# A nanobody against a bacterial thymidylate synthase

Let's begin with our starting design, a 125-residue nanobody, and how it sits on its target, a bacterial thymidylate synthase, possibly just one domain of it.

Here is the target: MRATADPQVMIRNVGQESVILDLKTERYLGLNEVGTRMWTAIVGAPSIQSAYDALVAEYEVDPKRLREDMEDLLRRLVEERLIALDPVSERVGNQSA

And here is the nanobody: QVQLQESGGGLVQPGGSLRLSCAASGLTSSIFAMGWFRQAPGKEREFVAMIRWRTGITDYADSVKGRFTISRDNGKNTVYLQMDSLKPEDTAVYYCAASSGIFVFFGSEDDYDSWGQGTQVTVSS

The two are predicted to dock like this:
């Protein structure tokens, strides 16, 4: 799965925190420092798994809690249509046919 | 575990002003945002205002913009709601709320995990 930010969201960093404005609904989402890093990894990585792997490498926290927090954020972002999830082809080249 | 206590409610005539206070205690270092919601009789609870604890960023419901001001006291773990130009439709129980999560949608009560017991504001002739 890969996450793509909705083209009508705007993000602004304020210090190490951020605010996302959804232009479709005119609603605001605030992210603390950890949430901001999660957003950056989620929308910048080639897959959700690679975003998780990058965050685990960056933070010295319980990987289970990191995954739960990331999954909670991700679920809410999808519910509110701030991101879309798409399948990622894990296969390259040499597939028969 | 954040405990919240509201104060400052009361009866006021239309056009008047009130200032609500909300004191936070307990694990206050975990607070990311604080805000005010209100519930009028027979209505669902609705967002009024919020402030981001570290940045000071604020947001307001359209119905109160220009009349209400949220602020905080850095040294007292307290937020205030200054309510000016009060109208009968502002009559409600006002609740203080706090969020300690990693994100908050500004007007979504489900993202606030600590709540006060409420203070009554009545705007009547």
């Amino acid at each position: 799965m890969r996450a793509t930010a909705d083209p009508q969201v705007m993000i602004r960093n304020v210090g190490q925190e951020s605010v996302i404005l959804d232009l479709k609904t005119e609603r605001y989402l605030g992210l603390n420092e950890v949430g901001t890093r999660m957003w950056t990894a989620i929308v910048g990585a080639p897959s959700i798994q690679s975003a998780y792997d990058a965050l685990v490498a960056e933070y010295e926290v319980d990987p289970k809690r990191l995954r739960e927090d990331m999954e909670d954020l991700l679920r809410r972002l999808v519910e509110e249509r701030l991101i879309a999830l798409d399948p990622v082809s894990e296969r390259v080249g040499n597939q028969s046919a | 575990q954040v405990q919240l206590q509201e104060s400052g409610g009361g009866l006021v005539q239309p056009g008047g002003s009130l200032r609500l206070s909300c004191a936070a205690s307990g694990l206050t270092s975990s607070i990311f945002a604080m805000g005010w919601f209100r519930q009028a009789p027979g209505k669902e609870r609705e967002f009024v205002a919020m402030i981001r604890w570290r940045t000071g960023i604020t947001d307001y419901a359209d119905s109160v913009k220009g009349r209400f001001t949220i602020s905080r006291d850095n040294g007292k773990n307290t937020v205030y709601l200054q309510m000016d130009s009060l109208k009968p439709e502002d009559t409600a129980v006002y609740y203080c709320a706090a969020s300690s999560g990693i994100f908050v949608f500004f007007g979504s009560e489900d993202d606030y995990d600590s709540w006060g017991q409420g203070t009554q504001v009545t705007v009547s002739s």

Every structure and outcome we discuss is computed, and none has been checked by experiment. Numbering runs sequentially along each chain, with no antibody scheme.

The binder's CDR3 lies along the target's Y28 to N32 stretch, with I102, V104 and F106 hydrogen bonding, backbone to backbone, to target N32, G30 and Y28. Between them, F103 and F105 rest against target L29 and the helix carrying R76. That arginine also takes a hydrogen bond from binder S108 and a salt bridge from binder D111. In CDR2, R52 pairs with target E17, while T55 and I57 cover target V14. CDR1 contributes F32, beside target N32.

Each round mutates the baseline, our best design so far, and is judged against it.

## The CDR3 loop along the target's strand

In round one, the change is R54V, F103D and F106V, and the predicted verdict is destabilizing for binding. Binder position 54 stays peripheral. D103 gains a salt bridge to target R76, but V106 loses target V19, and binder S108 loses its hydrogen bond. Placing a charge against target L29 and L73 may cost more than the bridge repays.

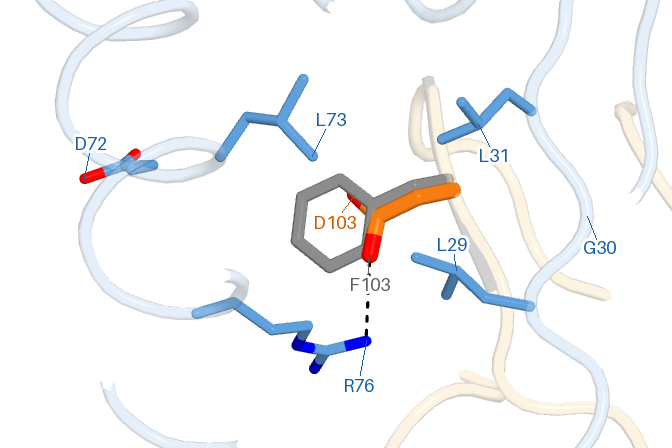
F103D near target L29, L73 and R76, with the old side chain gray, the new one orange and target residues blue. The close-ups each come from a single predicted structure, whose polar contacts are dashed; some don't hold up in repeat predictions, and the text doesn't count them.

If the binder undergoes F105Y and F106W in round two, the complex is predicted to form far less readily. The phenylalanines touch target residues including L29, L82 and V19, but their larger replacements yield no dependable model. Crowding is only a guess.

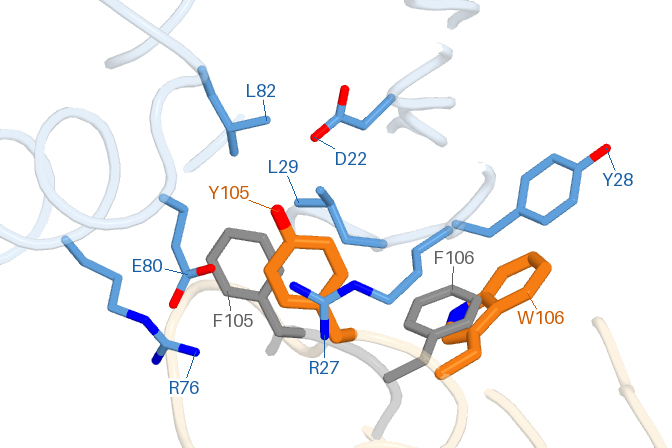
F105Y and F106W beside target R27, Y28, L29 and L82.

Round three, I57G with G101L and I102R, weakens predicted binding. R102 forms a salt bridge with target D69, and L101's backbone bonds to target N32. However, G57 gives up target V14 and V19, and binder R52 loses its bridge to target E17. The CDR2 losses plausibly outweigh the gains.

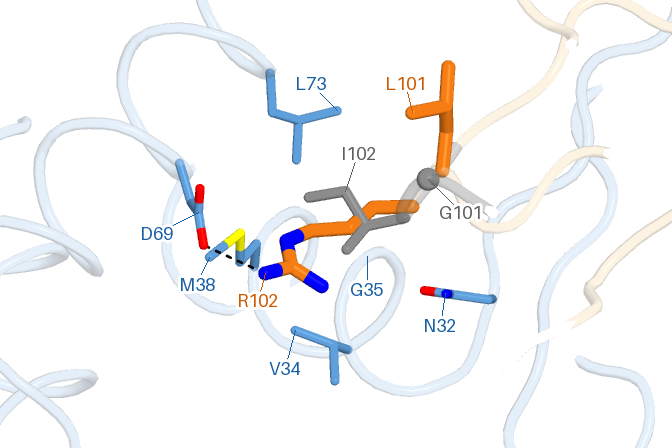
I102R and G101L near target N32, V34 and D69.

## The flanks and the hydrophobic patch

When D59F and D111E are applied in round four, contact with the target is expected to weaken sharply. In the baseline, binder D59 only grazes target Y28, while D111 pairs with target R76. Glutamate keeps the charge and adds reach, yet the variant cannot be placed reliably.

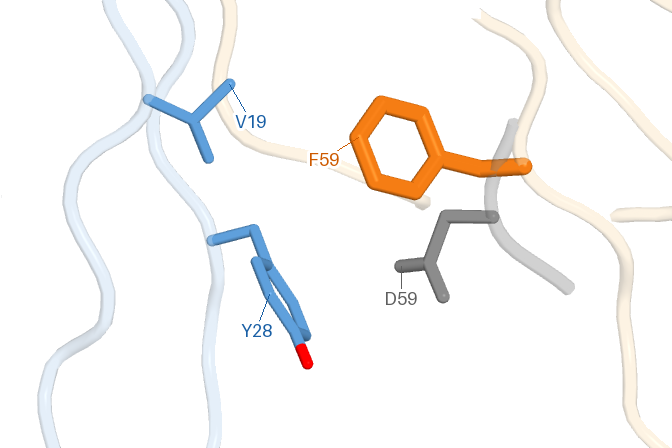
D59F near target V19 and Y28.

For round five, I102Y and D111Y, the computed verdict is strongly destabilizing. Again we have no trustworthy arrangement to inspect. One tyrosine replaces an isoleucine nestled against target V34 and M38, the other removes the charge facing target R76, and either could be responsible.

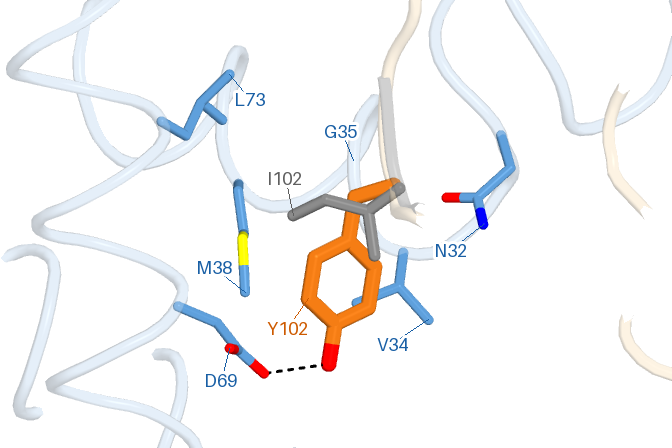
I102Y among target N32, V34, M38 and D69.

Give the binder F32I, F103I and V104Y in round six, and the complex is predicted to form much less readily. We remove the rings lying against target N32 and L73, and add one where the backbone meets target G30. Without a credible model, we cannot apportion the damage.

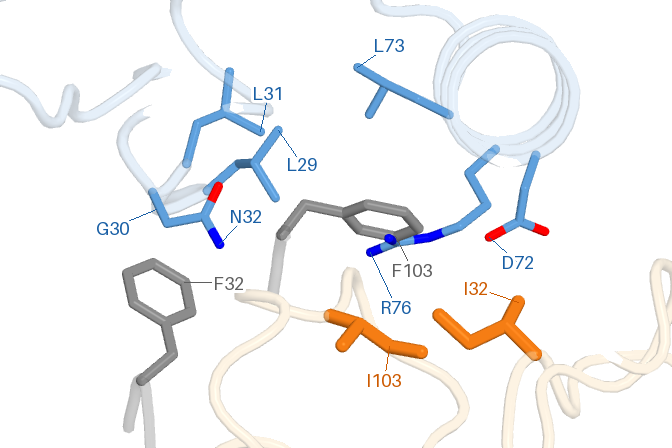
F103I and F32I around target L29, N32 and L73.

Round seven, F32Y with R54S and F103V, greatly weakens predicted binding, and the placement is again uncertain. Valine may cover target L29 and L73 poorly. Notice, too, that this round and the previous one both replace binder F32, which normally touches target E17 and G30 through N32.

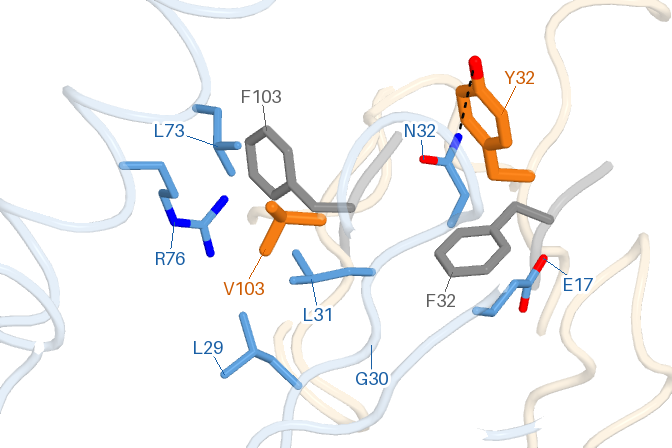
F103V and F32Y near target E17, L29, N32 and L73.

With D59F, F103I and F106I applied in round eight, contact is expected to persist about unchanged, so we keep the baseline. F59 settles against target Y28, I103 trades target R76 for L31, and I106 trades target V19 for L29. Since D59F and F103I are tolerated here, suspicion shifts toward their earlier companions: D111E, and F32I or V104Y.

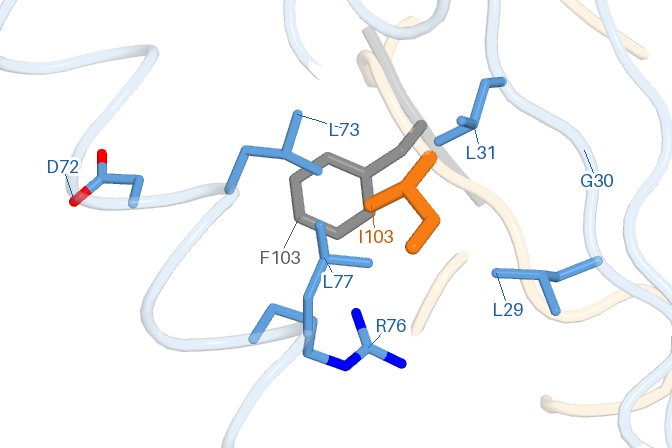
F103I among target L29, L31, L73 and R76.

## CDR2 and the polar rim

Round nine changes T55L and G101W, and the predicted verdict is heavily destabilizing. Binder T55 normally meets target V14 and E17, and G101 just brushes target N32. Tryptophan may be too bulky there, but no reliable structure emerges to tell us.

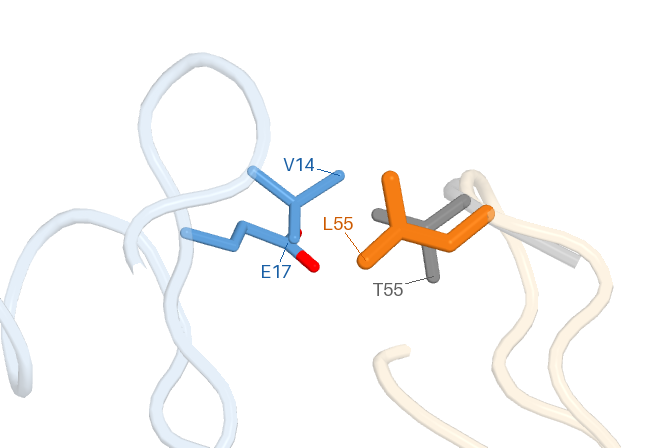
T55L beside target V14 and E17.

If the binder takes I102H and S108D in round ten, the complex is predicted to form more readily. Histidine keeps isoleucine's backbone bond and adds hydrogen bonds to target N32 and D69. At 108, the hydrogen bond to target R76 becomes a salt bridge, although the acidic target E80 is close. Both plausibly suit their polar surroundings, and we carry them together into a new baseline.

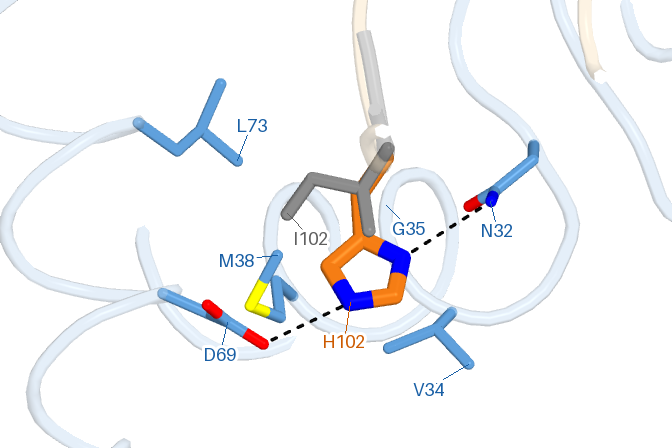
I102H near target N32, V34, M38 and D69.

Round eleven, R54N with T55L and F106M, weakens modelled binding. N54 gains a hydrogen bond to target E17, and L55 reaches that residue too. M106 keeps its backbone bond but loses the ring's packing against target V19 and Y28. That loss might matter, though the contacts don't settle it.

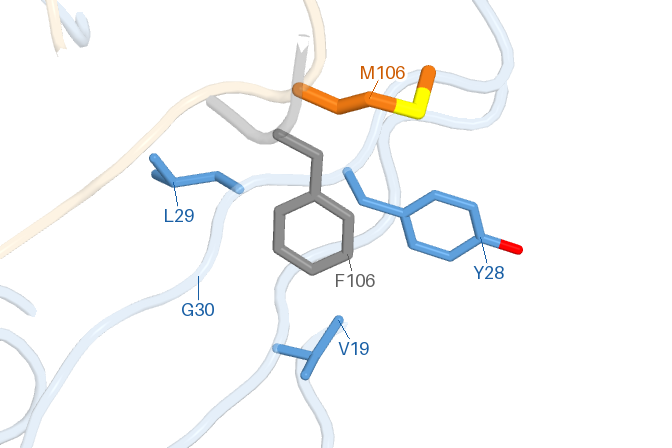
F106M beside target V19 and Y28.

When R52H and F103D are applied in round twelve, contact is expected to weaken greatly. H52 hydrogen bonds to target E17, whose salt bridge passes to binder R54, but lacks arginine's bonds to the target backbone. D103 again pairs with target R76, this time losing target L29. Both designs with D103 fall behind, suggesting that this site prefers a hydrocarbon.

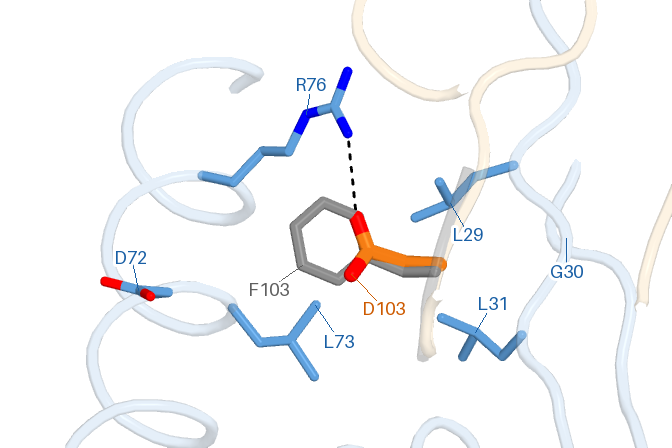
F103D among target L29, D72, L73 and R76.

## Around the target's Y28 and L29, and out to V14

In round thirteen, the change is F105A and F106D, and the predicted verdict is stabilizing. Of the ring's five target neighbors, A105 keeps only L29. D106 loses target V19 but retains the backbone bond and packing with target Y28. Binder F103 spreads onto target L31 and L77, while binder R52 drops its salt bridge and shifts a hydrogen bond to target L29. The loop may be seating differently, though the contacts don't fully explain the gain. This pair enters the baseline.

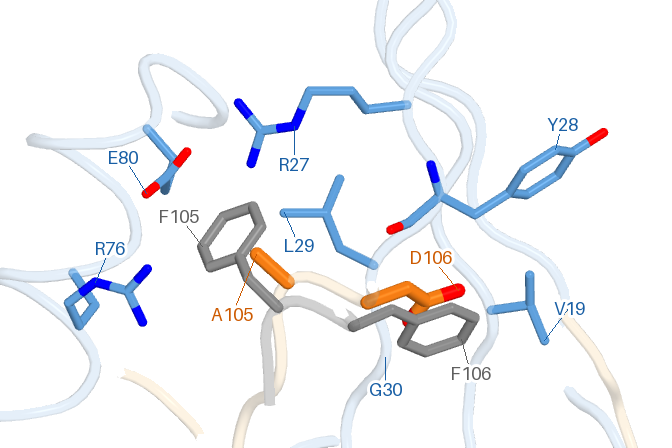
F105A and F106D along target R27, Y28 and L29.

If the binder undergoes I57V, F103L and A105F in round fourteen, the complex is predicted to form more readily. V57 touches target V19 as well as V14. L103 keeps most of phenylalanine's neighbors, and the restored F105 regains target R27, R76 and E80. Binder D108 adds a salt bridge to target R27, although H102 lets go of target D69. Perhaps leucine and phenylalanine share this surface better than a ring and an alanine. All three mutations carry forward.

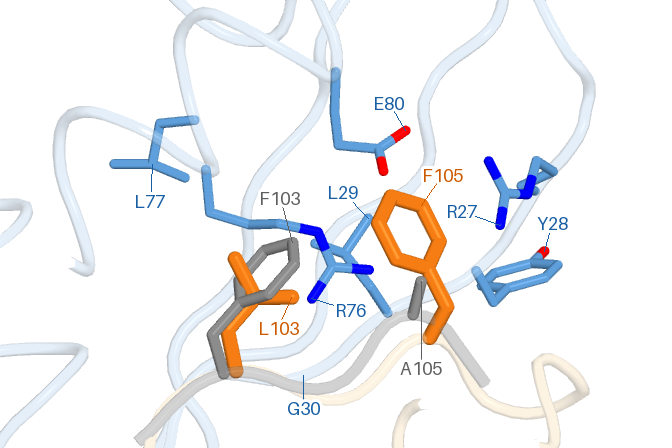
F103L and A105F against target R27, L29, R76 and L77.

Round fifteen, D106R with D111G, severely weakens predicted binding. R106 loses the backbone bond to target Y28, G111 loses the salt bridge to target R76, and binder D108 parts from target R27. Removing two acids and adding an arginine near two target arginines is probably poor electrostatics.

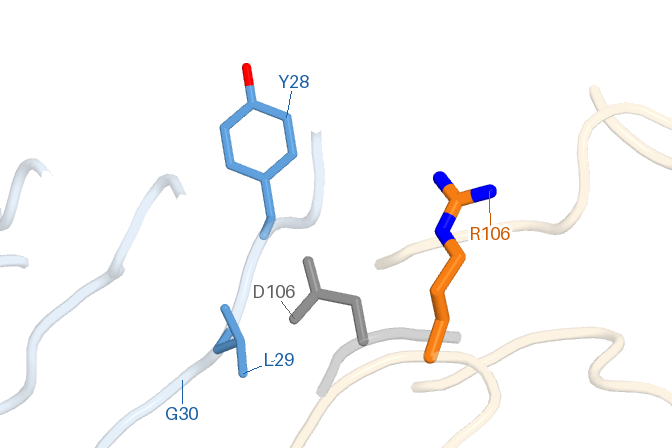
D106R beside target Y28, L29 and G30.

When R54Y and T55A are applied in round sixteen, contact is expected to weaken. Tyrosine, like arginine, only skims the target, while A55 keeps target V14 but loses E17. Reduced coverage at this edge may be the cost.

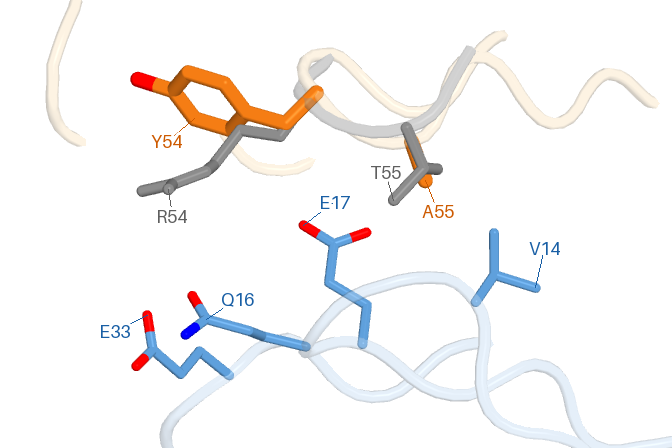
T55A and R54Y near target V14, Q16, E17 and E33.

## The whole interface

Our best design is therefore the one from round fourteen, carrying I57V, I102H, F103L, F106D and S108D. Its interface is confidently modelled, and it is predicted to bind far better than the start.

Here is its sequence: QVQLQESGGGLVQPGGSLRLSCAASGLTSSIFAMGWFRQAPGKEREFVAMIRWRTGVTDYADSVKGRFTISRDNGKNTVYLQMDSLKPEDTAVYYCAASSGHLVFDGDEDDYDSWGQGTQVTVSS

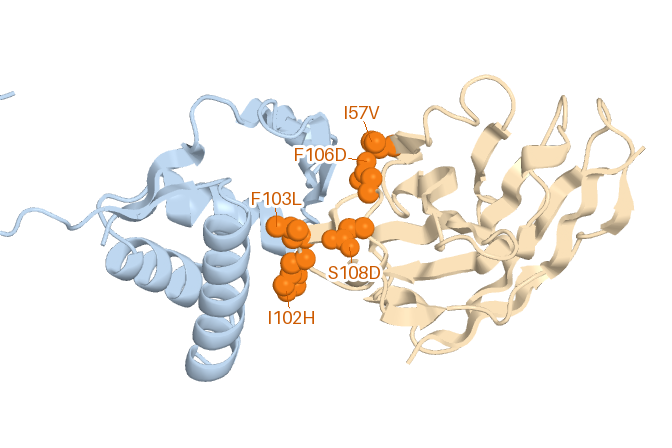
The final complex, target pale blue and binder pale orange, with side chains that differ from the start as orange spheres.

So what does this target want? The predictions favor a CDR3 whose backbone at 102, 104 and 106 pairs with target N32, G30 and Y28. They favor hydrophobic side chains in between, here L103 and F105, covering target L29 and the neighboring helix, although alanine is tolerated at 105. Around that core they favor histidine at 102, aspartate at 106, and aspartates at 108 and 111 facing target R76, with D108 also reaching target R27. Binder F32, T55 and V57 complete the interface beside target N32, E17 and V14.

The predictions disfavor designs with aspartate at 103, tryptophan or arginine at 106, or replacements for binder F32, T55 or D111. Every mutation arrives with others, so these preferences are inferences from combinations. And an added salt bridge is no guarantee: the modelled complexes seem to benefit when it leaves the surrounding packing and backbone pairing intact.